Antibody design against a Chloroflexota ESAT-6 protein

The target is the type VII secretion system (Wss) protein ESAT-6 from Chloroflexota: MATTDEKFRALLQDLQELSNYLHGRGDKTRALSQQFAANAQRDASNREFDLNQSRMLDYQHHIWHEIGNKVDQLIKLYEKNN

The starting antibody Fv, numbered sequentially along each chain: VH: QVQLVQSGAEVKKPGSSVKVSCKASGGSISSQPVSWVRQAPGQGLEWMGWILGDLDYTNYAQKFQGRVIITADESSNTAYMELNSLKSEDTAVYYCAKSSDPLLSLDPFKYELILDIWGQGTMVTVSS VL: DIVLTQTPLSLPVSLGDQASISCRSSQSLVDSNGNTYLHWYLQKPGQSPKLLIYKVSNRASGVPDRFSGSGSGTDFTLKISRVEAEDLGVYFCSQSYLISSLTFGAGTKLELK

Here is the predicted structure of the unmutated complex.
């Protein structure tokens, strides 16, 4: 049977895994944005479409990291109050 | 090893739609792009689009934009391709194909569209 | 779109012959890091395509060393040193240099004389 302290540490670990997922998805989204930016410079016939994809994905990657940053703040808050 | 198994052959009337499924086993349908490629009888290969399930992102070939819908269902490990407003020219074998991670993930944050895993193909016949 | 032009479209051979298939790209397939995104597929009769060579010269798993790829920039060649019966089929070159517009060559049918 897990104690209250063991359950709390398990919750912090789960929050850390959520943070890693959010930042990881942000990083992957940024990488895809950069691939479309490169693609736009390689083929003028699809340039406008590729630039639009790159900009949309760039915006999205910031959102993933901002959510991850909020989870990180919660982790730090509860680690200090422990 | 990753394997892709597609749904069975279909006979369709002009103006209708078809939805072909592609189920992965031995690996994830969503961690690398899944492409759809078709081949009309006696003809070459034509790329239709790809989906990256991990990012919920789809990219369509310009020719098929507005007619094709590519989706993925992570819970069933299955990708789908739906082609609308069918014409006789859409008679073809439809393949799903993807990369395996060791071949293609030389950089874990780059998506290389090298197709080393192919489904068995699904014949779609459009006739009145 | 990048056009890939294969020659010849039909290549009659005898078993044991050397075979050579050309693929020419309408533009360079080399990125700023030196990677070249030209691939070769083999489709045997009644089968799905199979990856044969990726990034110009790298053999896919299980592909015999009688297959070799070479080339640079816009001009690429697939060679088979000694054709065997299992090598018969249609060979396609493909590019993934443009992730929004993958394209294939028209194919080269390798067939017995």
């Amino acid at each position: 049977m897990a104690t209250t302290d063991e359950k709390f540490r398990a919750l912090l670990q789960d929050l850390q895994e959520l943070s890693n997922y959010l930042h990881g998805r942000g990083d992957k989204t940024r990488a895809l944005s950069q691939q479309f930016a490169a693609n736009a410079q390689r083929d003028a016939s699809n340039r406008e479409f590729d630039l639009n994809q790159s900009r949309m994905l760039d915006y999205q990657h910031h959102i993933w990291h901002e959510i991850g940053n909020k989870v990180d703040q919660l982790i730090k808050l509860y680690e200090k109050n422990n | 090893q990753v394997q892709l198994v597609q749904s069975g052959a279909e006979v369709k009337k002009p103006g209708s739609s078809v939805k072909v499924s592609c189920k992965a086993s031995g690996g994830s349908i969503s961690s690398q792009p899944v492409s759809w490629v078709r081949q009309a009888p006696g003809q070459g290969l034509e790329w239709m689009g790809w989906i990256l399930g991990d990012l919920d992102y789809t990219n369509y070939a310009q020719k098929f934009q507005g007619r094709v819908i590519i989706t993925a269902d992570e819970s069933s490990n299955t990708a789908y391709m739906e082609l609308n407003s069918l014409k006789s020219e859409d008679t073809a074998v439809y393949y799903c194909a993807k990369s395996s991670d060791p071949l293609l993930s030389l950089d874990p944050f780059k998506y290389e569209l090298i197709l080393d895993i192919w489904g068995q193909g699904t014949m779609v016949t459009v006739s009145s | 779109d990048i056009v890939l032009t294969q020659t010849p479209l039909s290549l009659p051979v005898s078993l044991g012959d050397q075979a050579s298939i050309s693929c020419r790209s309408s533009q360079s397939l080399v990125d700023s890091n030196g990677n070249t995104y030209l691939h070769w597929y083999l489709q045997k009769p009644g089968q799905s395509p199979k990856l044969l060579i990726y990034k110009v010269s790298n053999r896919a798993s299980g592909v015999p060393d009688r297959f070799s790829g070479s080339g640079s920039g816009t001009d690429f060649t697939l060679k088979i040193s000694r054709v065997e019966a299992e090598d018969l089929g249609v060979y396609f070159c493909s590019q993934s240099y443009l992730i929004s517009s993958l394209t294939f060559g028209a194919g080269t049918k390798l067939e017995l004389k």

All structures and binding effects described here are computed predictions, not measurements.

1. Light-chain L98Y + S100D gives a large predicted loss against the starting design. Light-chain Leu98 lies against the target's Asn39, Arg42 and Asp43, and Ser100 hydrogen-bonds to target Asn39 and Asp50. The variant cannot be placed reliably, but an aspartate beside Asp50 would bring like charges together, and tyrosine may be too bulky for the leucine's spot. The starting design remains the running best.

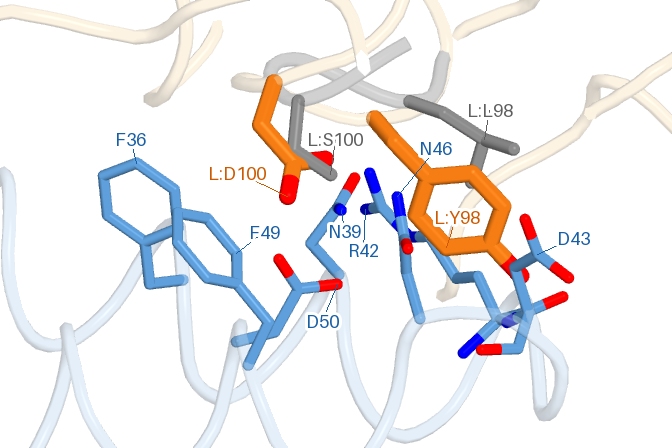
Light-chain L98Y + S100D laid onto the earlier pose near target Asn39, Arg42, Asp43 and Asp50, with old side chains gray, new ones orange and target residues blue. Here and below, any dashes link polar atoms that lie close in one sampled model; only those that persist from model to model count as bonds in the text.

2. With heavy-chain Y57S + F109M, the modelled interaction gets much weaker. Tyr57, in CDR-H2, covers a largely hydrophobic patch of target Leu32, Phe36, Met56 and Leu57 and hydrogen-bonds to Gln53, while Phe109, in CDR-H3, rests against target Asp27 and Lys28. No dependable pose emerges. Serine keeps a hydroxyl but has neither the ring's surface nor its reach, a plausible cause, though the methionine may contribute.

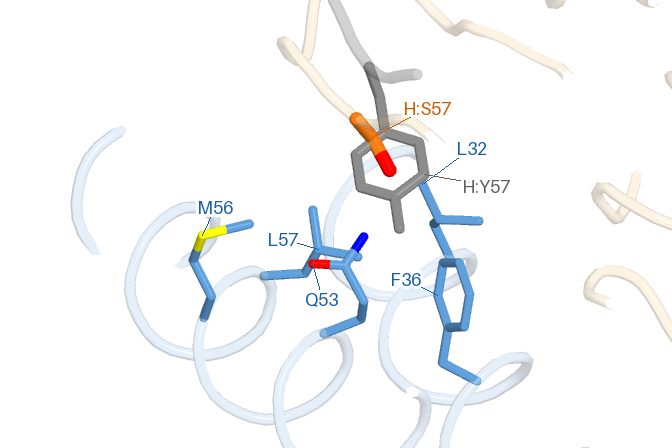
Heavy-chain Y57S beside target Leu32, Phe36, Gln53, Met56 and Leu57.

3. Light-chain D31N + S101A is predicted to bind more weakly. Position 31 only grazes target Arg42 as either residue, and position 101 has no lasting target contact. The losses appear nearby: light-chain Leu98 leaves Arg42, and Ile99 loses both its packing and its backbone hydrogen bond with target Asn39. The swaps may unsettle CDR-L3 indirectly, and removing a negative charge near an arginine could add to the cost.

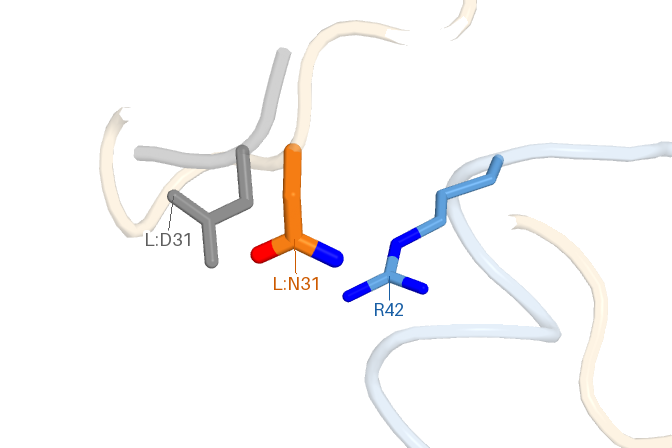
Light-chain D31N near target Arg42.

4. For heavy-chain D56M + light-chain S100T, predicted affinity increases. Threonine keeps the serine's hydrogen bond to target Asn39, gives up the one to Asp50, and adds contact with Phe36, as suits a side chain with an extra methyl group. Heavy-chain Asp56 only brushed target Arg25, and Met56 makes no stable contact. Elsewhere, heavy-chain Tyr111 gains a hydrogen bond to the backbone of target Lys28 and contact with Ala31. The threonine looks the likelier contributor, and both swaps enter the running best.

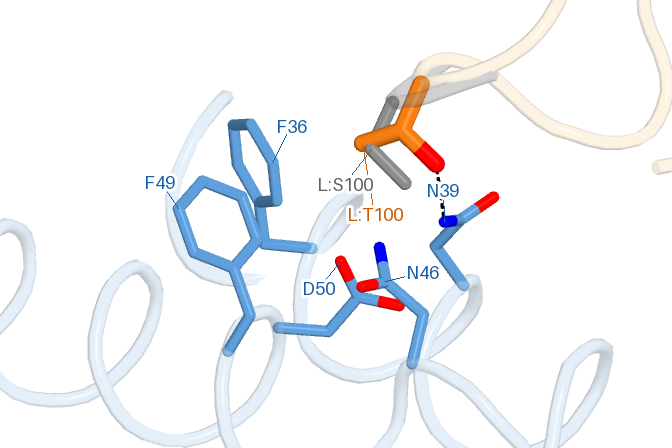
Light-chain S100T among target Phe36, Asn39, Asn46, Phe49 and Asp50.

5. Heavy-chain M56D + L115F leaves predicted affinity about the same. Neither position holds a target contact before or after. Unless the two swaps cancel, this suggests that Met56 contributed little to the previous gain. The running best is unchanged.

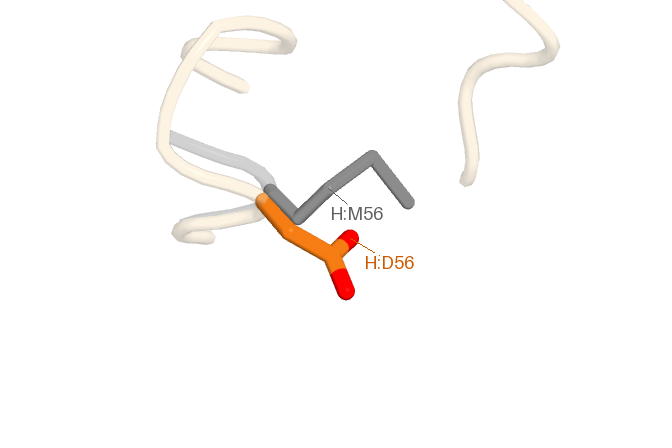
Heavy-chain M56D, with no target residue close enough to be drawn.

6. The predicted effect of heavy-chain L55F + light-chain Y97I is strongly negative. Heavy-chain Leu55 nestles against Arg25, Lys28, Thr29 and Leu32 on a target helix. Light-chain Tyr97 lies along target Arg42 and hydrogen-bonds to it through its own backbone. The variant has no trustworthy pose. A rigid phenyl ring may not fit where leucine does, and isoleucine offers the arginine no flat face to rest on.

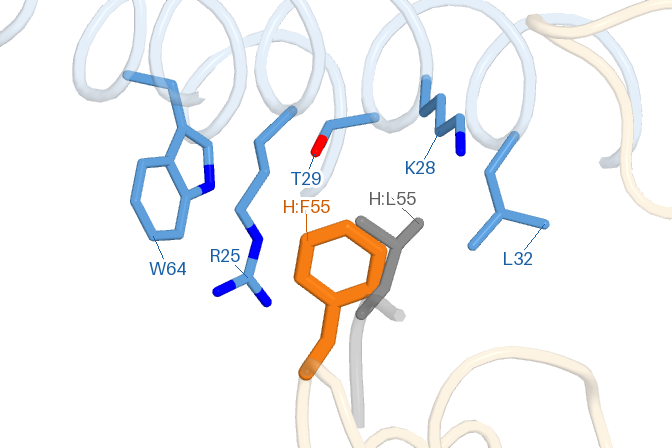
Heavy-chain L55F beside target Arg25, Lys28, Thr29, Leu32 and Trp64.

7. Light-chain I99H + T100Q brings a large predicted loss. Ile99 sits against target Gln35, Phe36 and Asn39, with a backbone hydrogen bond to Asn39, and Thr100 engages Phe36 and Asn39 too. The model cannot settle on a bound arrangement. Both swaps replace compact, β-branched side chains with larger polar ones, which probably suit the close approach to Phe36 poorly.

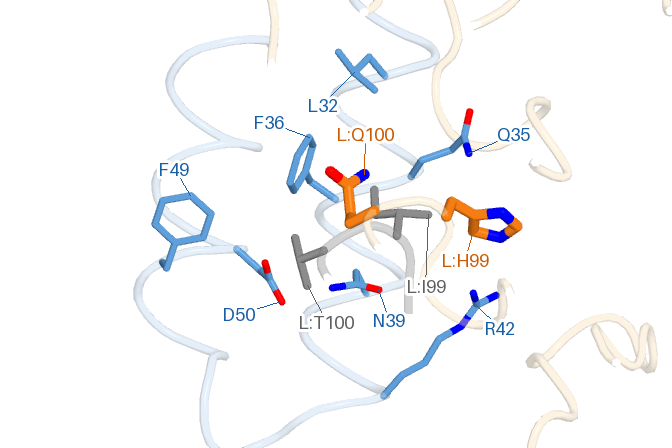
Light-chain I99H + T100Q laid onto the earlier pose near target Gln35, Phe36, Asn39 and Phe49.

8. Light-chain Y97E + I99Y is predicted to bind far more weakly. Glutamate might in principle pair with target Arg42, but it removes the ring that Tyr97 sets against that residue. Tyrosine at 99 needs much more room than isoleucine beside target Gln35, Phe36 and Asn39. With no credible pose, either explanation remains an inference.

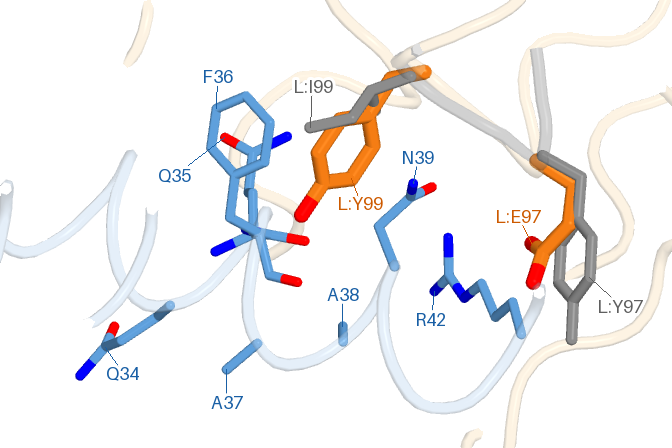
Light-chain Y97E + I99Y laid onto the earlier pose near target Gln35, Phe36, Asn39 and Arg42.

9. With heavy-chain Y57R + light-chain Y97R, predicted affinity decreases sharply, and the binding geometry is unresolved. One arginine would put a charge on the patch of target Leu32, Phe36 and Leu57 that heavy-chain Tyr57 covers. The other would face the target's own Arg42. Burying a charge and pairing like charges are both plausible penalties.

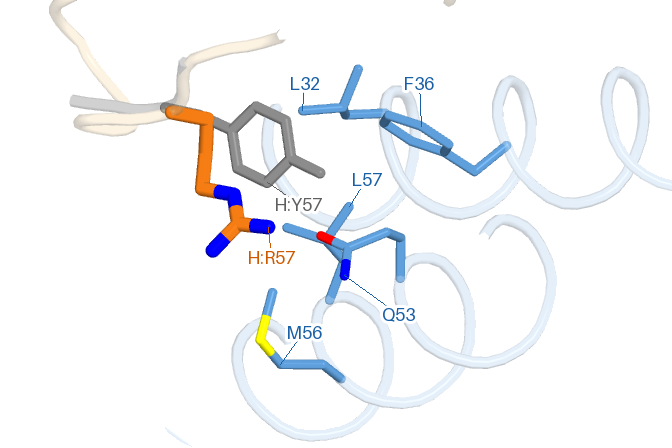
Heavy-chain Y57R laid onto the earlier pose near target Leu32, Phe36, Gln53, Met56 and Leu57.

10. Heavy-chain D54N + Y57L makes the modelled interaction much weaker. In the running best, Asp54 forms a salt bridge with target Lys28, which neutral asparagine cannot reproduce. Leucine at 57 is hydrophobic enough for target Leu32 and Phe36, but it is shorter than tyrosine and cannot hydrogen-bond to Gln53. No reliable complex is obtained to show which matters more.

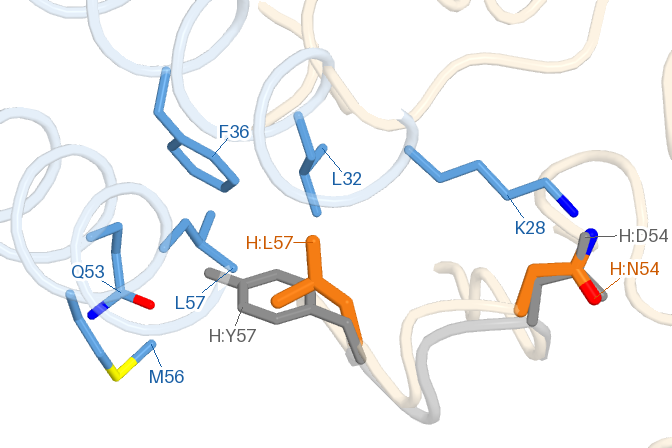
Heavy-chain D54N + Y57L laid onto the earlier pose near target Lys28, Leu32, Phe36 and Gln53.

11. Heavy-chain M56D + F109I gives a predicted gain. Phe109 by now only skims target Ala31 and Gln35, whereas Ile109 settles against Asp27, Lys28 and Ala31. The branched aliphatic side chain seems to fit this helix surface better than the ring. Position 56 has no lasting contact either way, and the same reversion accompanied no change in variant 5, so isoleucine is the probable source. Both swaps are carried forward.

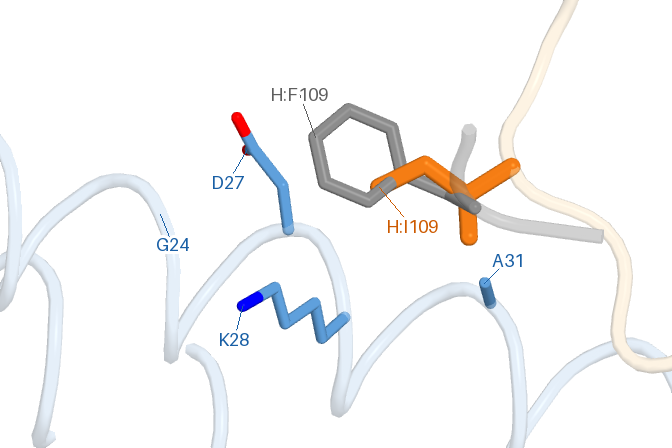
Heavy-chain F109I beside target Gly24, Asp27, Lys28 and Ala31.

12. For heavy-chain Y57T + light-chain L98W, the predicted effect is strongly negative, with no convincing pose. Threonine is probably too short to span the hydrophobic patch and reach target Gln53 as heavy-chain Tyr57 does. Tryptophan would put a much larger group where light-chain Leu98 meets target Arg42 and Asp43, at the end of the helix.

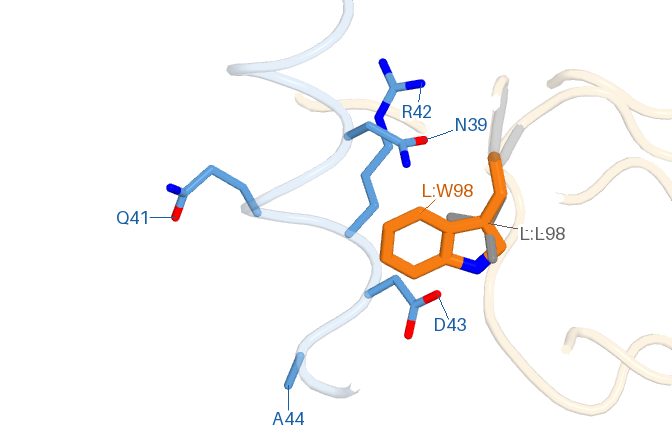
Light-chain L98W laid onto the earlier pose near target Asn39, Gln41, Arg42, Asp43 and Ala44.

13. Heavy-chain D54N + light-chain Y97I is predicted to bind more weakly. Heavy-chain Asn54 loses the salt bridge to target Lys28 and only grazes it and Arg25. Light-chain Ile97 still contacts target Arg42, but the backbone hydrogen bond goes, as does a salt bridge from light-chain Asp31 to that arginine. Since these two swaps together cost less than variants 6 and 10, L55F and Y57L probably contributed to those larger losses, although the background has since changed.

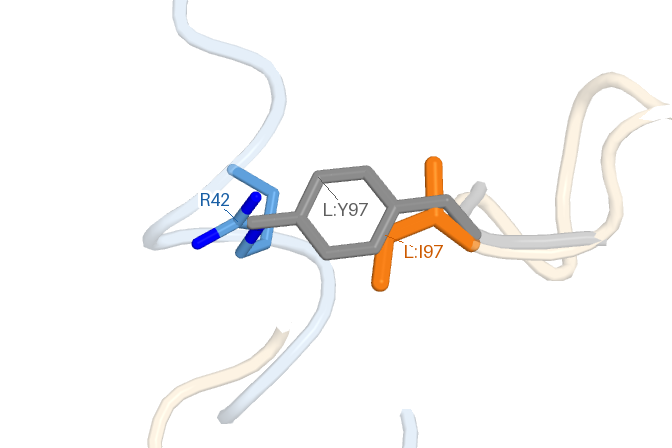
Light-chain Y97I beside target Arg42.

14. With heavy-chain Y111W + light-chain L98K, predicted affinity decreases steeply. Heavy-chain Tyr111 fits against target Lys28, Ala31, Leu32 and Gln35, hydrogen-bonding to the Lys28 backbone and, through its own backbone, to Gln35. Tryptophan is wider and lacks the hydroxyl. Light-chain Lys98 could pair with target Asp43 but would also neighbour Arg42. The pose is too uncertain to separate these effects.

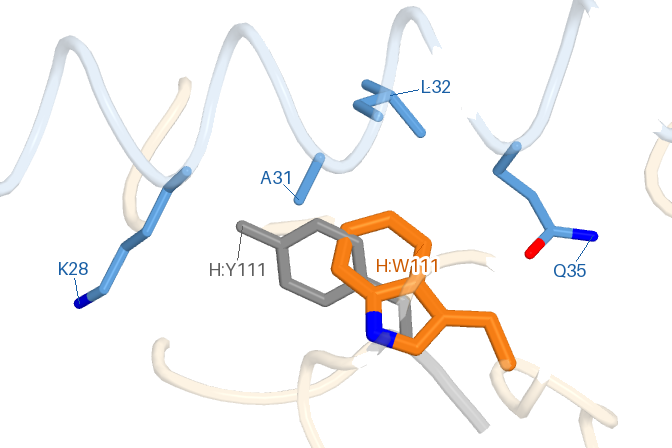
Heavy-chain Y111W beside target Lys28, Ala31, Leu32 and Gln35.

15. Heavy-chain I109V + light-chain L98S produces a large predicted loss. One carbon smaller than isoleucine, heavy-chain Val109 drops target Asp27 and Lys28 and only just reaches Ala31. Light-chain Ser98 hydrogen-bonds to target Asp43 but loses the leucine's packing there and at Arg42. Light-chain Thr100 also trades its hydrogen bond to target Asn39 for contact with Phe49. The new contacts apparently do not repay the lost ones.

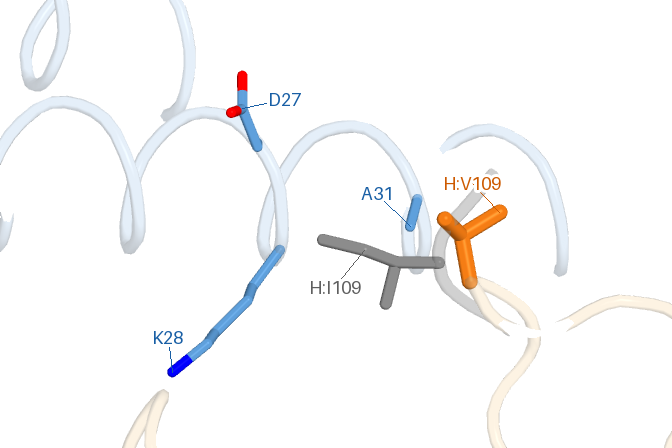
Heavy-chain I109V beside target Asp27, Lys28 and Ala31.

16. Heavy-chain Y111L + light-chain T100M is predicted to bind much more weakly. Heavy-chain Leu111 retains target Leu32 and the backbone hydrogen bond to Gln35, but loses the bond to Lys28 and the tyrosine's broader packing. Light-chain Met100 reaches target Phe36 and Phe49 while giving up the threonine's hydrogen bonds to Asn39 and Asn46. Heavy-chain Ser31 and Leu52 pick up contacts with Lys28, evidently not enough. Both sites seem to favor a hydroxyl alongside their nonpolar surface.

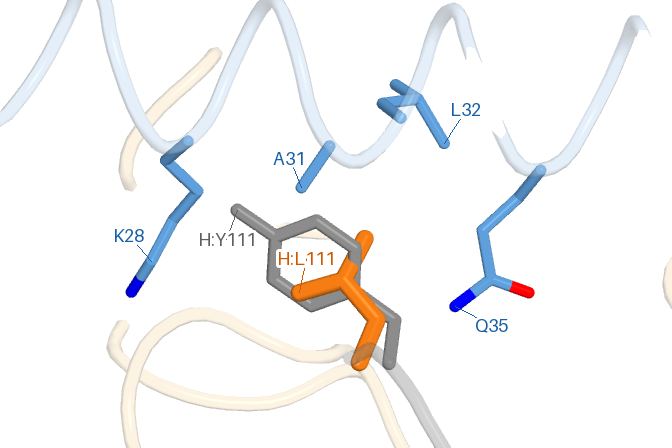
Heavy-chain Y111L beside target Lys28, Ala31, Leu32 and Gln35.

17. With heavy-chain N59Y + P102S, the modelled interaction gets stronger. Asn59 hardly reaches target Phe36 and Phe49, whereas the longer Tyr59 makes aromatic contact with Phe49. Position 102 holds no target contact as proline or serine. The new ring is the more direct explanation, though removing a proline could also alter CDR-H3. Both swaps are kept.

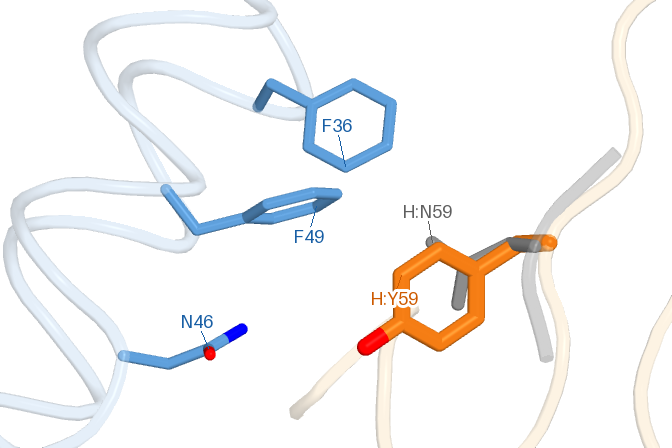
Heavy-chain N59Y near target Phe36, Asn46 and Phe49.

Variant 17 is the best design overall, with a confidently modelled interface and far tighter predicted binding than the start. It carries heavy-chain N59Y + P102S + F109I and light-chain S100T, while heavy-chain position 56 is back to aspartate, now forming a salt bridge with target Arg25.

The final sequence is: VH: QVQLVQSGAEVKKPGSSVKVSCKASGGSISSQPVSWVRQAPGQGLEWMGWILGDLDYTYYAQKFQGRVIITADESSNTAYMELNSLKSEDTAVYYCAKSSDSLLSLDPIKYELILDIWGQGTMVTVSS VL: DIVLTQTPLSLPVSLGDQASISCRSSQSLVDSNGNTYLHWYLQKPGQSPKLLIYKVSNRASGVPDRFSGSGSGTDFTLKISRVEAEDLGVYFCSQSYLITSLTFGAGTKLELK

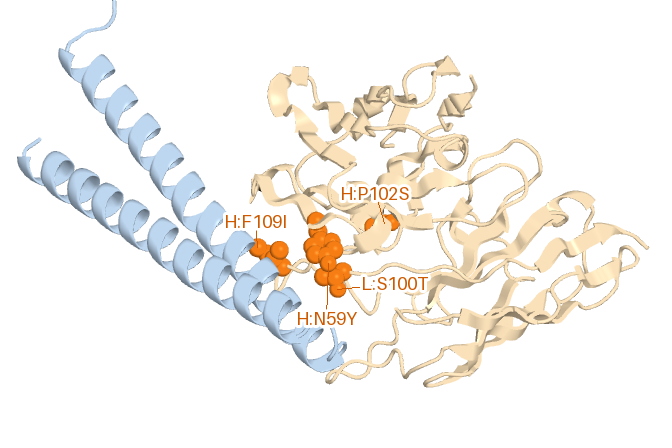
The final complex, with the target pale blue, the binder pale orange and side chains that differ from the start shown as orange spheres.

The swaps came in pairs, so preferences at single positions are inferred. With that limit, the predictions favor aromatic cover for the target's hydrophobic face: heavy-chain Tyr57 over Leu32, Phe36 and Leu57 with its hydrogen bond to Gln53, Trp50 against Phe36, and Tyr59 against Phe49. Along the helix from target Arg25 to Gln35, they favor closely sized aliphatic side chains, heavy-chain Leu55 and Ile109, together with Tyr111 for both packing and hydrogen bonding.

Around target Phe36 and Asn39, the predictions favor compact, β-branched light-chain Ile99 and Thr100, the latter keeping a hydroxyl. Target Arg42 is best served by light-chain Tyr97 and Leu98. Acidic residues suit the basic groups at the edges, with heavy-chain Asp54 at target Lys28 and light-chain Asp31 at Arg42.

They argue against shortening or charging heavy-chain Tyr57, replacing Tyr111, or trimming Ile109. In the light chain, they disfavor bulky or polar replacements for Leu98 and Ile99, losing the ring at 97, and acidic or long side chains at 100. The predicted gains come where a weak contact is filled out and the core packing stays in place.